The target is a ribbon-helix-helix domain-containing protein from Alphaproteobacteria, and the sequence used here may be a single domain of it.

Target sequence: MTRPVKRSLTLRGHRTSVSLEDDFWRAFREIAEEKELPINALAAEIDAQRDLQAGLATAIRLYVLNHYRNKSAPS

The site is mostly helical. One stretch supplies D23, F24, R26, A27 and E30, and another runs from R61 to S72, including L65, Y68 and R69. Loop residues M1, E21, A73 and P74 complete the surface.

The binder is a nanobody of 116 residues, numbered sequentially along the chain rather than by an antibody convention.

Starting design: QVQLQESGGGLVQAGGSLRLSCVASGRITDSNAMVWFRQAPGKERKFVAAIIDTTISYAESVKGRFTISRDNAKNTVHLQMNSLKPEDTAVYYCHSYNLRTKGEYWGKGTQVTVSS

Predicted structure:
């Protein structure tokens, strides 16, 4: 996995940035597309629901991980 | 093609510890999410713990007792299970998902039995 890269986001009208590795950022964008949400809207939802235990970048990484673990239910 | 093989299961008394290993036969990278699931008799398979790169998630029922880790040099993921309870009795499955390629693989499982 490549090094984290700064990614620009706009949350509720305010610019911010997160440092995310390319595979996480790509996966996050794909999840937003699957949910038919703008990426900024998805990021704002994650930011609003996260506990103060982790920053936004970590919350997005956890969201990506949890998204794919939930889709991997055995058939 | 990746094949996953779990090991380290067995019979242990309540309060005891076990360490599960999952060895991959193909290449596993930092883009692979590695997940442990468990399935108790007559119940649905449930999430236990997951790791991708340095990001880790646990089910609430195991937080503070179980620790997931990975050794990329050995293509191996471990689940250290401490303070085991009878309700931890299950078949434990290793699962892999690659964020980049979307490859998905399952192991055959290893039995963990915790006696009172």
């Amino acid at each position: 996995m490549t090094r984290p890269v700064k990614r620009s986001l706009t949350l509720r009208g305010h610019r911010t940035s997160v440092s995310l590795e390319d595979d996480f950022w790509r996966a996050f964008r794909e999840i937003a597309e699957e949910k038919e949400l703008p990426i900024n809207a998805l990021a704002a939802e994650i930011d609003a629901q996260r506990d103060l235990q982790a920053g936004l970048a970590t919350a997005i990484r956890l969201y990506v991980l949890n998204h794919y673990r939930n889709k991997s239910a055995p058939s | 093609q990746v094949q996953l093989q779990e090991s380290g299961g067995g019979l242990v008394q309540a309060g005891g510890s076990l360490r599960l290993s999952c060895v991959a036969s193909g290449r596993i990278t930092d883009s692979n999410a590695m997940v442990w699931f468990r399935q108790a008799p007559g119940k649905e398979r449930k999430f236990v713990a997951a790791i991708i790169d340095t990001t880790i998630s646990y089910a609430e029922s195991v937080k503070g007792r179980f620790t997931i880790s990975r050794d990329n040099a050995k293509n191996t993921v471990h689940l250290q299970m401490n303070s085991l309870k009878p309700e931890d009795t299950a078949v434990y499955y290793c699962h892999s998902y690659n964020l980049r390629t979307k490859g998905e693989y399952w192991g055959k499982g290893t039995q963990v039995t915790v006696s009172s």

All structures and binding effects described here are computed, and none has been measured. Each candidate is made from the template, the best design so far, and compared with it. Substitutions are always in the binder.

The first candidate, L99->I in CDR3, is expected to bind about as well as the template. Leucine lies against the target's D23, F24, V64 and Y68, and isoleucine keeps all but V64. Binder R100 gains a salt bridge to target D23, while binder I52 loses target M1. These shifts may cancel, and leucine stays.

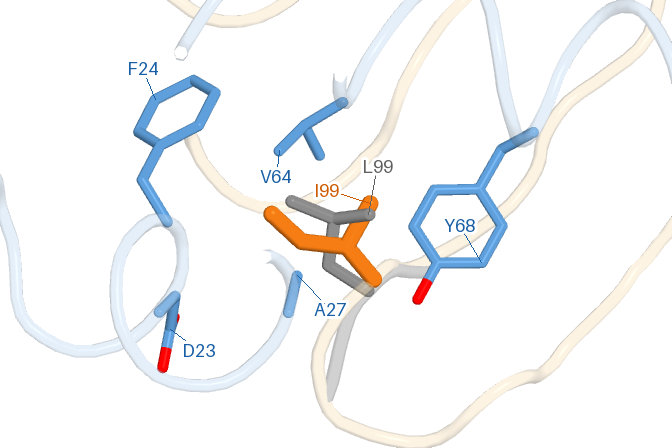
L99->I with target D23, F24, V64 and Y68, the old side chain gray, the new one orange and target residues blue, as in all close-ups. In every panel, a dashed line is a polar contact in that particular model; the text goes by what most predictions agree on, which may be fewer bonds.

Pairing S31->N in CDR1 with R100->K in CDR3 is expected to give a much weaker binder. In the template, S31 hydrogen-bonds to target D23, and R100 grazes target D23 and R26. The candidate has no reliable pose, and the loss cannot be assigned to either substitution.

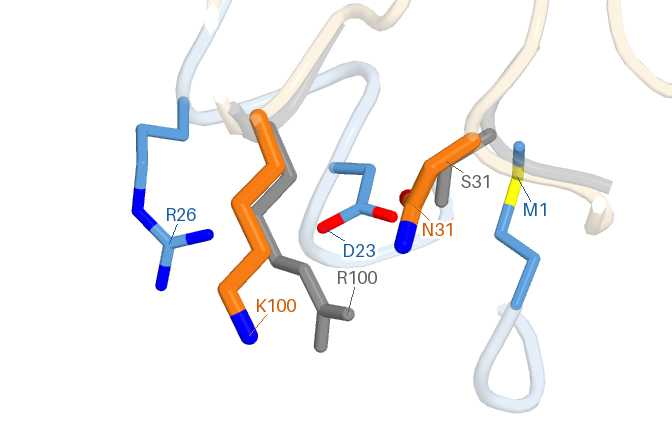
S31->N and R100->K, laid onto the template's pose, near target M1, D23 and R26.

With I52->L in CDR2, the nanobody is expected to be a stronger binder. Isoleucine contacts target M1, F24 and L65, and leucine retains F24 and L65. Binder D53 now also meets F24, and binder R100 forms a salt bridge with target D23, although binder L99 loses target F24 and V64. Moving the branch one carbon farther from the backbone may suit this hydrophobic patch. This candidate becomes the template.

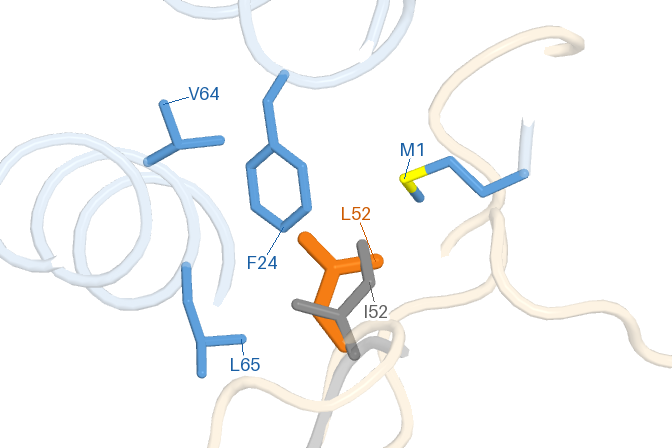
I52->L beside target M1, F24, V64 and L65.

L52->T together with D53->E, both in CDR2, is expected to weaken binding greatly. No dependable pose emerges. Threonine offers less nonpolar surface to target F24 and L65, and glutamate lengthens an acid already close to target E21. Either could contribute.

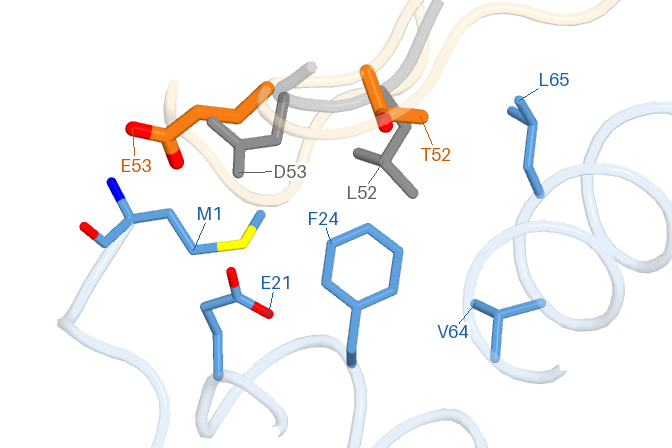
L52->T and D53->E, laid onto the template's pose, near target E21, F24 and L65.

The CDR2 substitution S57->P is expected to make a far weaker binder. Serine hydrogen-bonds to target N66 and R69, whereas the proline candidate cannot be placed with confidence. Proline has neither a hydroxyl nor a backbone NH, and it restricts the chain, so both bonding and local shape may suffer.

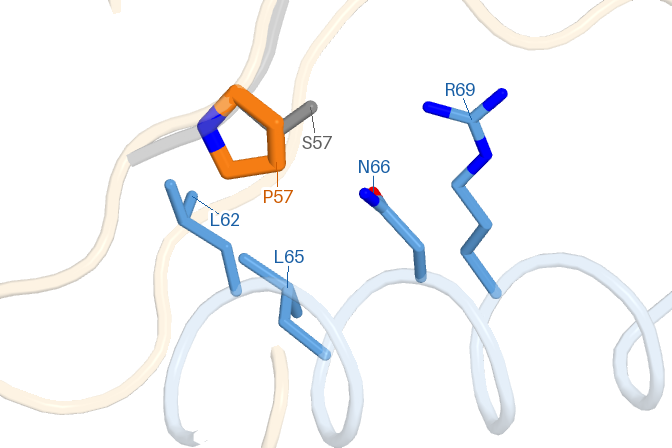
S57->P, laid onto the template's pose, near target L65, N66 and R69.

A candidate carrying D30->E in CDR1 is expected to be a weaker binder. Aspartate rests on target M1, but glutamate only brushes target T2. Binder D53 also loses M1, and binder L99 loses target D23. The longer acid seems to fit poorly beside the target's N-terminus and to unsettle other contacts.

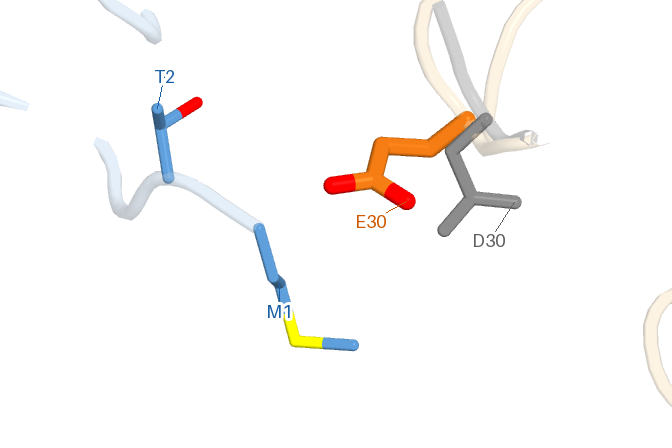
D30->E beside target M1 and T2.

D53->E on its own is also expected to give a weaker binder. Aspartate contacts target M1 and F24 and sits near the like charge of target E21. Glutamate keeps F24, loses M1 and comes close to both E21 and D23, which probably adds repulsion. The loss is smaller than when L52->T accompanied it, suggesting that threonine carried a cost of its own.

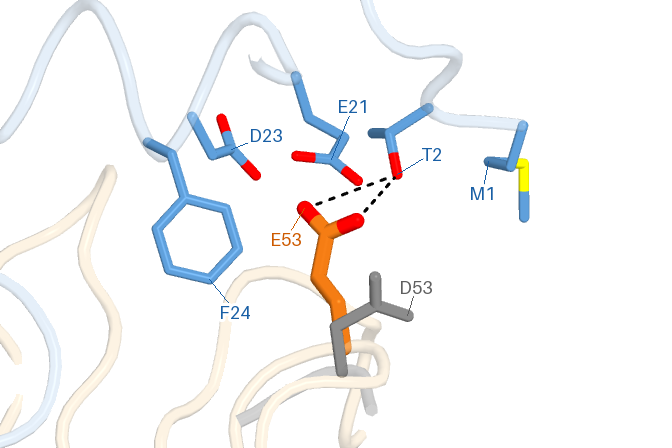
D53->E among target M1, E21, D23 and F24.

Combining L99->Y and K102->L in CDR3 is expected to produce a much weaker binder. The template's L99 lies against target D23 and Y68, and its K102 forms a salt bridge with target E30. The candidate's pose is uncertain. Tyrosine may be too bulky and leucine cannot pair with an acid, but the two effects are not separated.

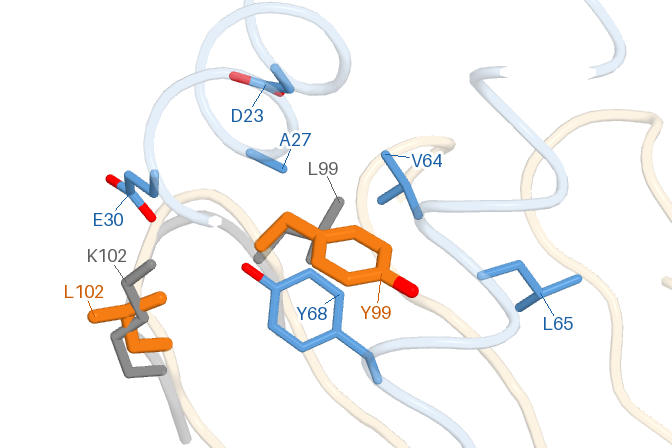
L99->Y and K102->L near target D23, E30, V64 and Y68.

With V35->E in CDR1, the candidate is expected to be a far weaker binder. Valine lightly touches target R69, and glutamate only skims L65 and R69, forming no salt bridge. Binder D53 and R100 also lose their packing on target F24 and D23, respectively. A likely cost is stripping water from a charge that finds no partner.

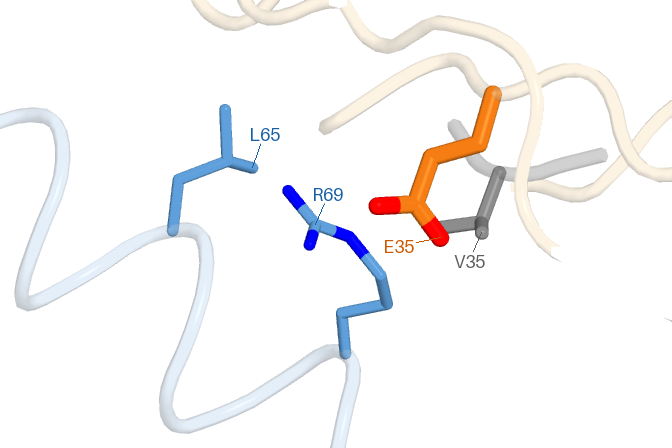
V35->E beside target L65 and R69.

Y97->F in CDR3 is expected to yield a stronger binder. Both rings lie against target Y68. Binder L99 regains target V64, while binder W106 loses target A73. The tyrosine hydroxyl has no evident bonding partner on the target, so removing it may let the ring settle in more easily. This candidate is the new template.

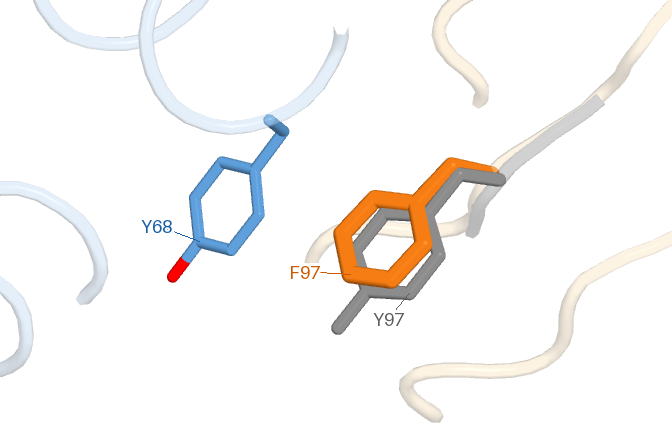
Y97->F against target Y68.

The CDR2 pair I51->L and T55->Y is expected to give a much weaker binder. Position 51 goes from grazing target L65 to having no consistent contact. T55 sits on target R61 and L62, whereas tyrosine leaves L62, reaches F24 and T58, and both contacts and hydrogen-bonds to R61. These contacts do not explain the loss, and neither substitution is tested alone.

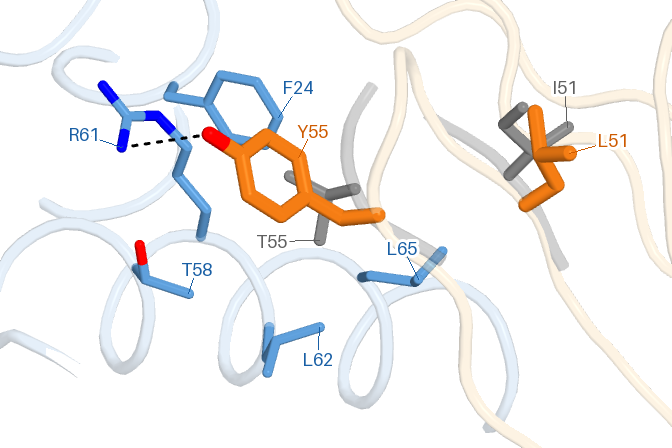
I51->L and T55->Y near target F24, T58, R61, L62 and L65.

After D30->G, the candidate is expected to be an equally strong binder. Glycine hardly reaches target M1, where aspartate rested, and binder W106 loses its packing on target S72. The aspartate side chain therefore seems dispensable, and the earlier glutamate result probably reflects more than lost contact with M1. The template is unchanged.

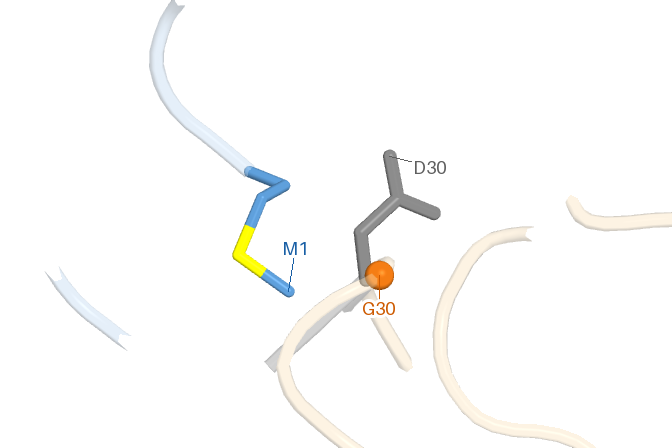
D30->G beside target M1.

Bringing together D30->S and L99->I is expected to make a stronger binder. Serine replaces packing on target M1 with a hydrogen bond to its backbone. Isoleucine keeps target D23, A27 and Y68 but gives up V64, and binder R100 is no longer close to the like charge of target R26. L99->I was neutral in an earlier template, which hints at a role for serine, but the gain belongs to the pair. Both substitutions enter the template.

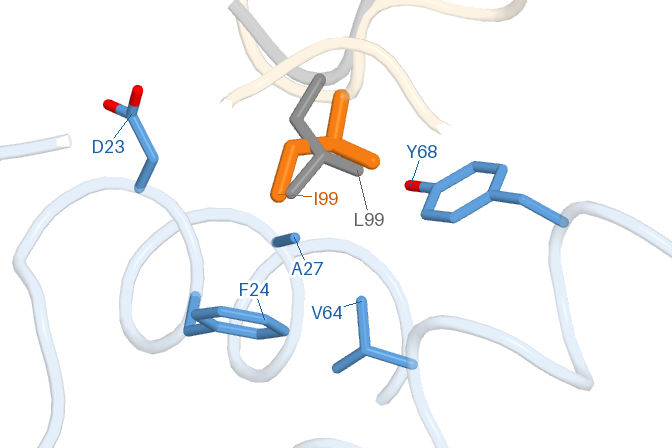
The L99->I substitution of this pair, with target D23, A27, V64 and Y68.

F97->L is expected to give a weaker binder. Leucine still contacts target Y68, and binder S57 even gains a hydrogen bond to target R69. A flat aromatic ring probably complements Y68 better than a smaller, branched side chain does.

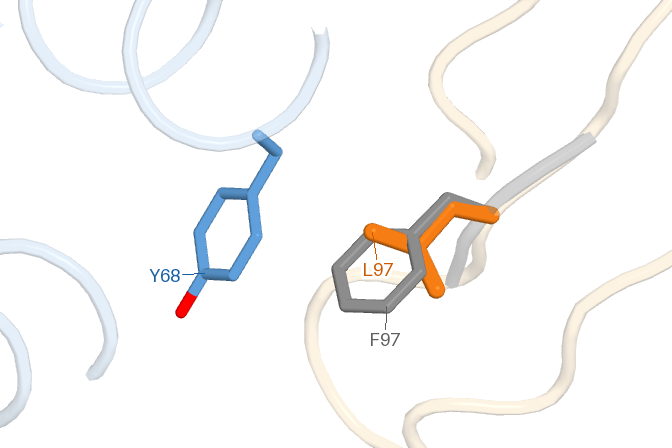
F97->L against target Y68.

With L52->Y, the nanobody is expected to be a far weaker binder. Leucine fits against target F24 and L65, while the tyrosine candidate has no trustworthy pose. A long, rigid ring with a polar tip may be more than this space can accept.

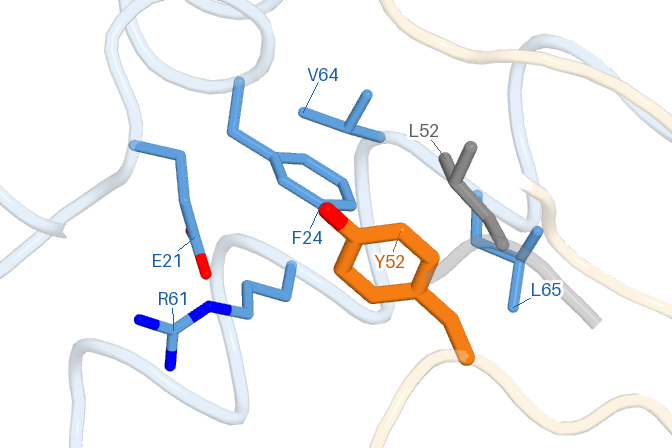
L52->Y, laid onto the template's pose, near target F24, R61 and L65.

A33->I in CDR1 is expected to result in a weaker binder. Alanine just reaches target L65, whereas isoleucine presses on target Y68. Binder T55 gains target L65, but binder V35 loses target R69. The added bulk may shift neighbouring residues more than it fills empty space.

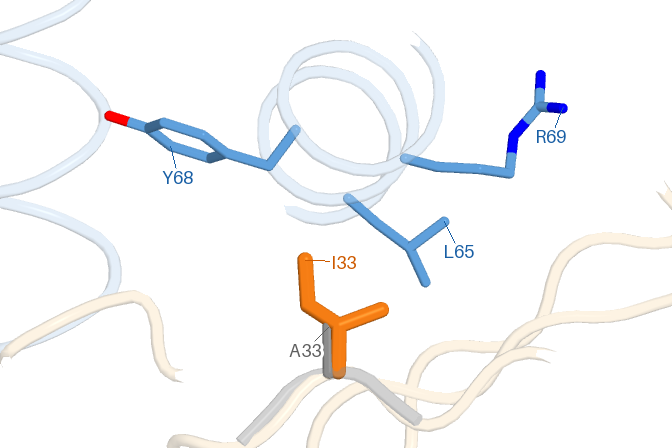
A33->I among target L65, Y68 and R69.

The best design overall carries D30->S, I52->L, Y97->F and L99->I. It is expected to be a much stronger binder than the starting design, and its interface is modelled with confidence.

Final design: QVQLQESGGGLVQAGGSLRLSCVASGRITSSNAMVWFRQAPGKERKFVAAILDTTISYAESVKGRFTISRDNAKNTVHLQMNSLKPEDTAVYYCHSFNIRTKGEYWGKGTQVTVSS

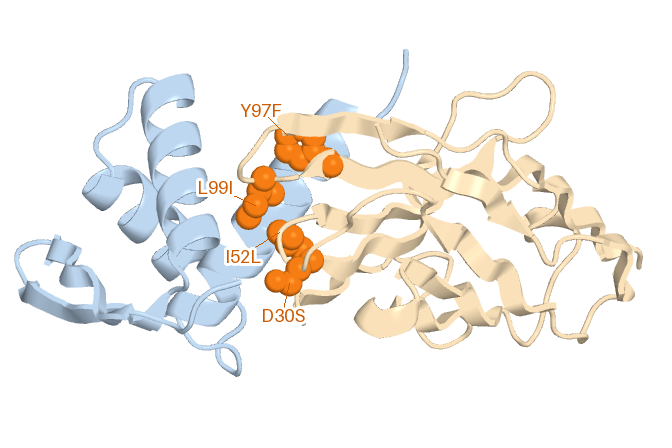
The whole final complex, with the target pale blue, the binder pale orange and side chains that differ from the start as orange spheres.

For this target, the predictions favor closely fitted nonpolar side chains at the centre of the interface. Binder position 52 does best with leucine against target F24 and L65, and position 97 with phenylalanine against target Y68. Position 99, beside target D23, A27 and Y68, accepts leucine or isoleucine. Alanine at 33 and valine at 35 are preferred to the replacements tried.

Around this centre, the favored design uses small polar binder residues: S30 bonds to the backbone of target M1, S31 to D23 and S57 to N66, while T55 rests on R61 and L62. Binder K102 pairs with target E30. Binder H95 and framework residues F37, R45, F47 and W106 cover the target from R69 to P74, though their preferences are untested.

The predictions disfavor glutamate at binder positions 30, 35 and 53, proline at 57, leucine at 97, and the added bulk of isoleucine at 33 or tyrosine at 52. The paired changes at 31 and 100, 52 and 53, 51 and 55, and 99 and 102 are also disfavored as combinations. Because a new contact can accompany weaker predicted binding, each substitution is best judged by its effect on the whole interface.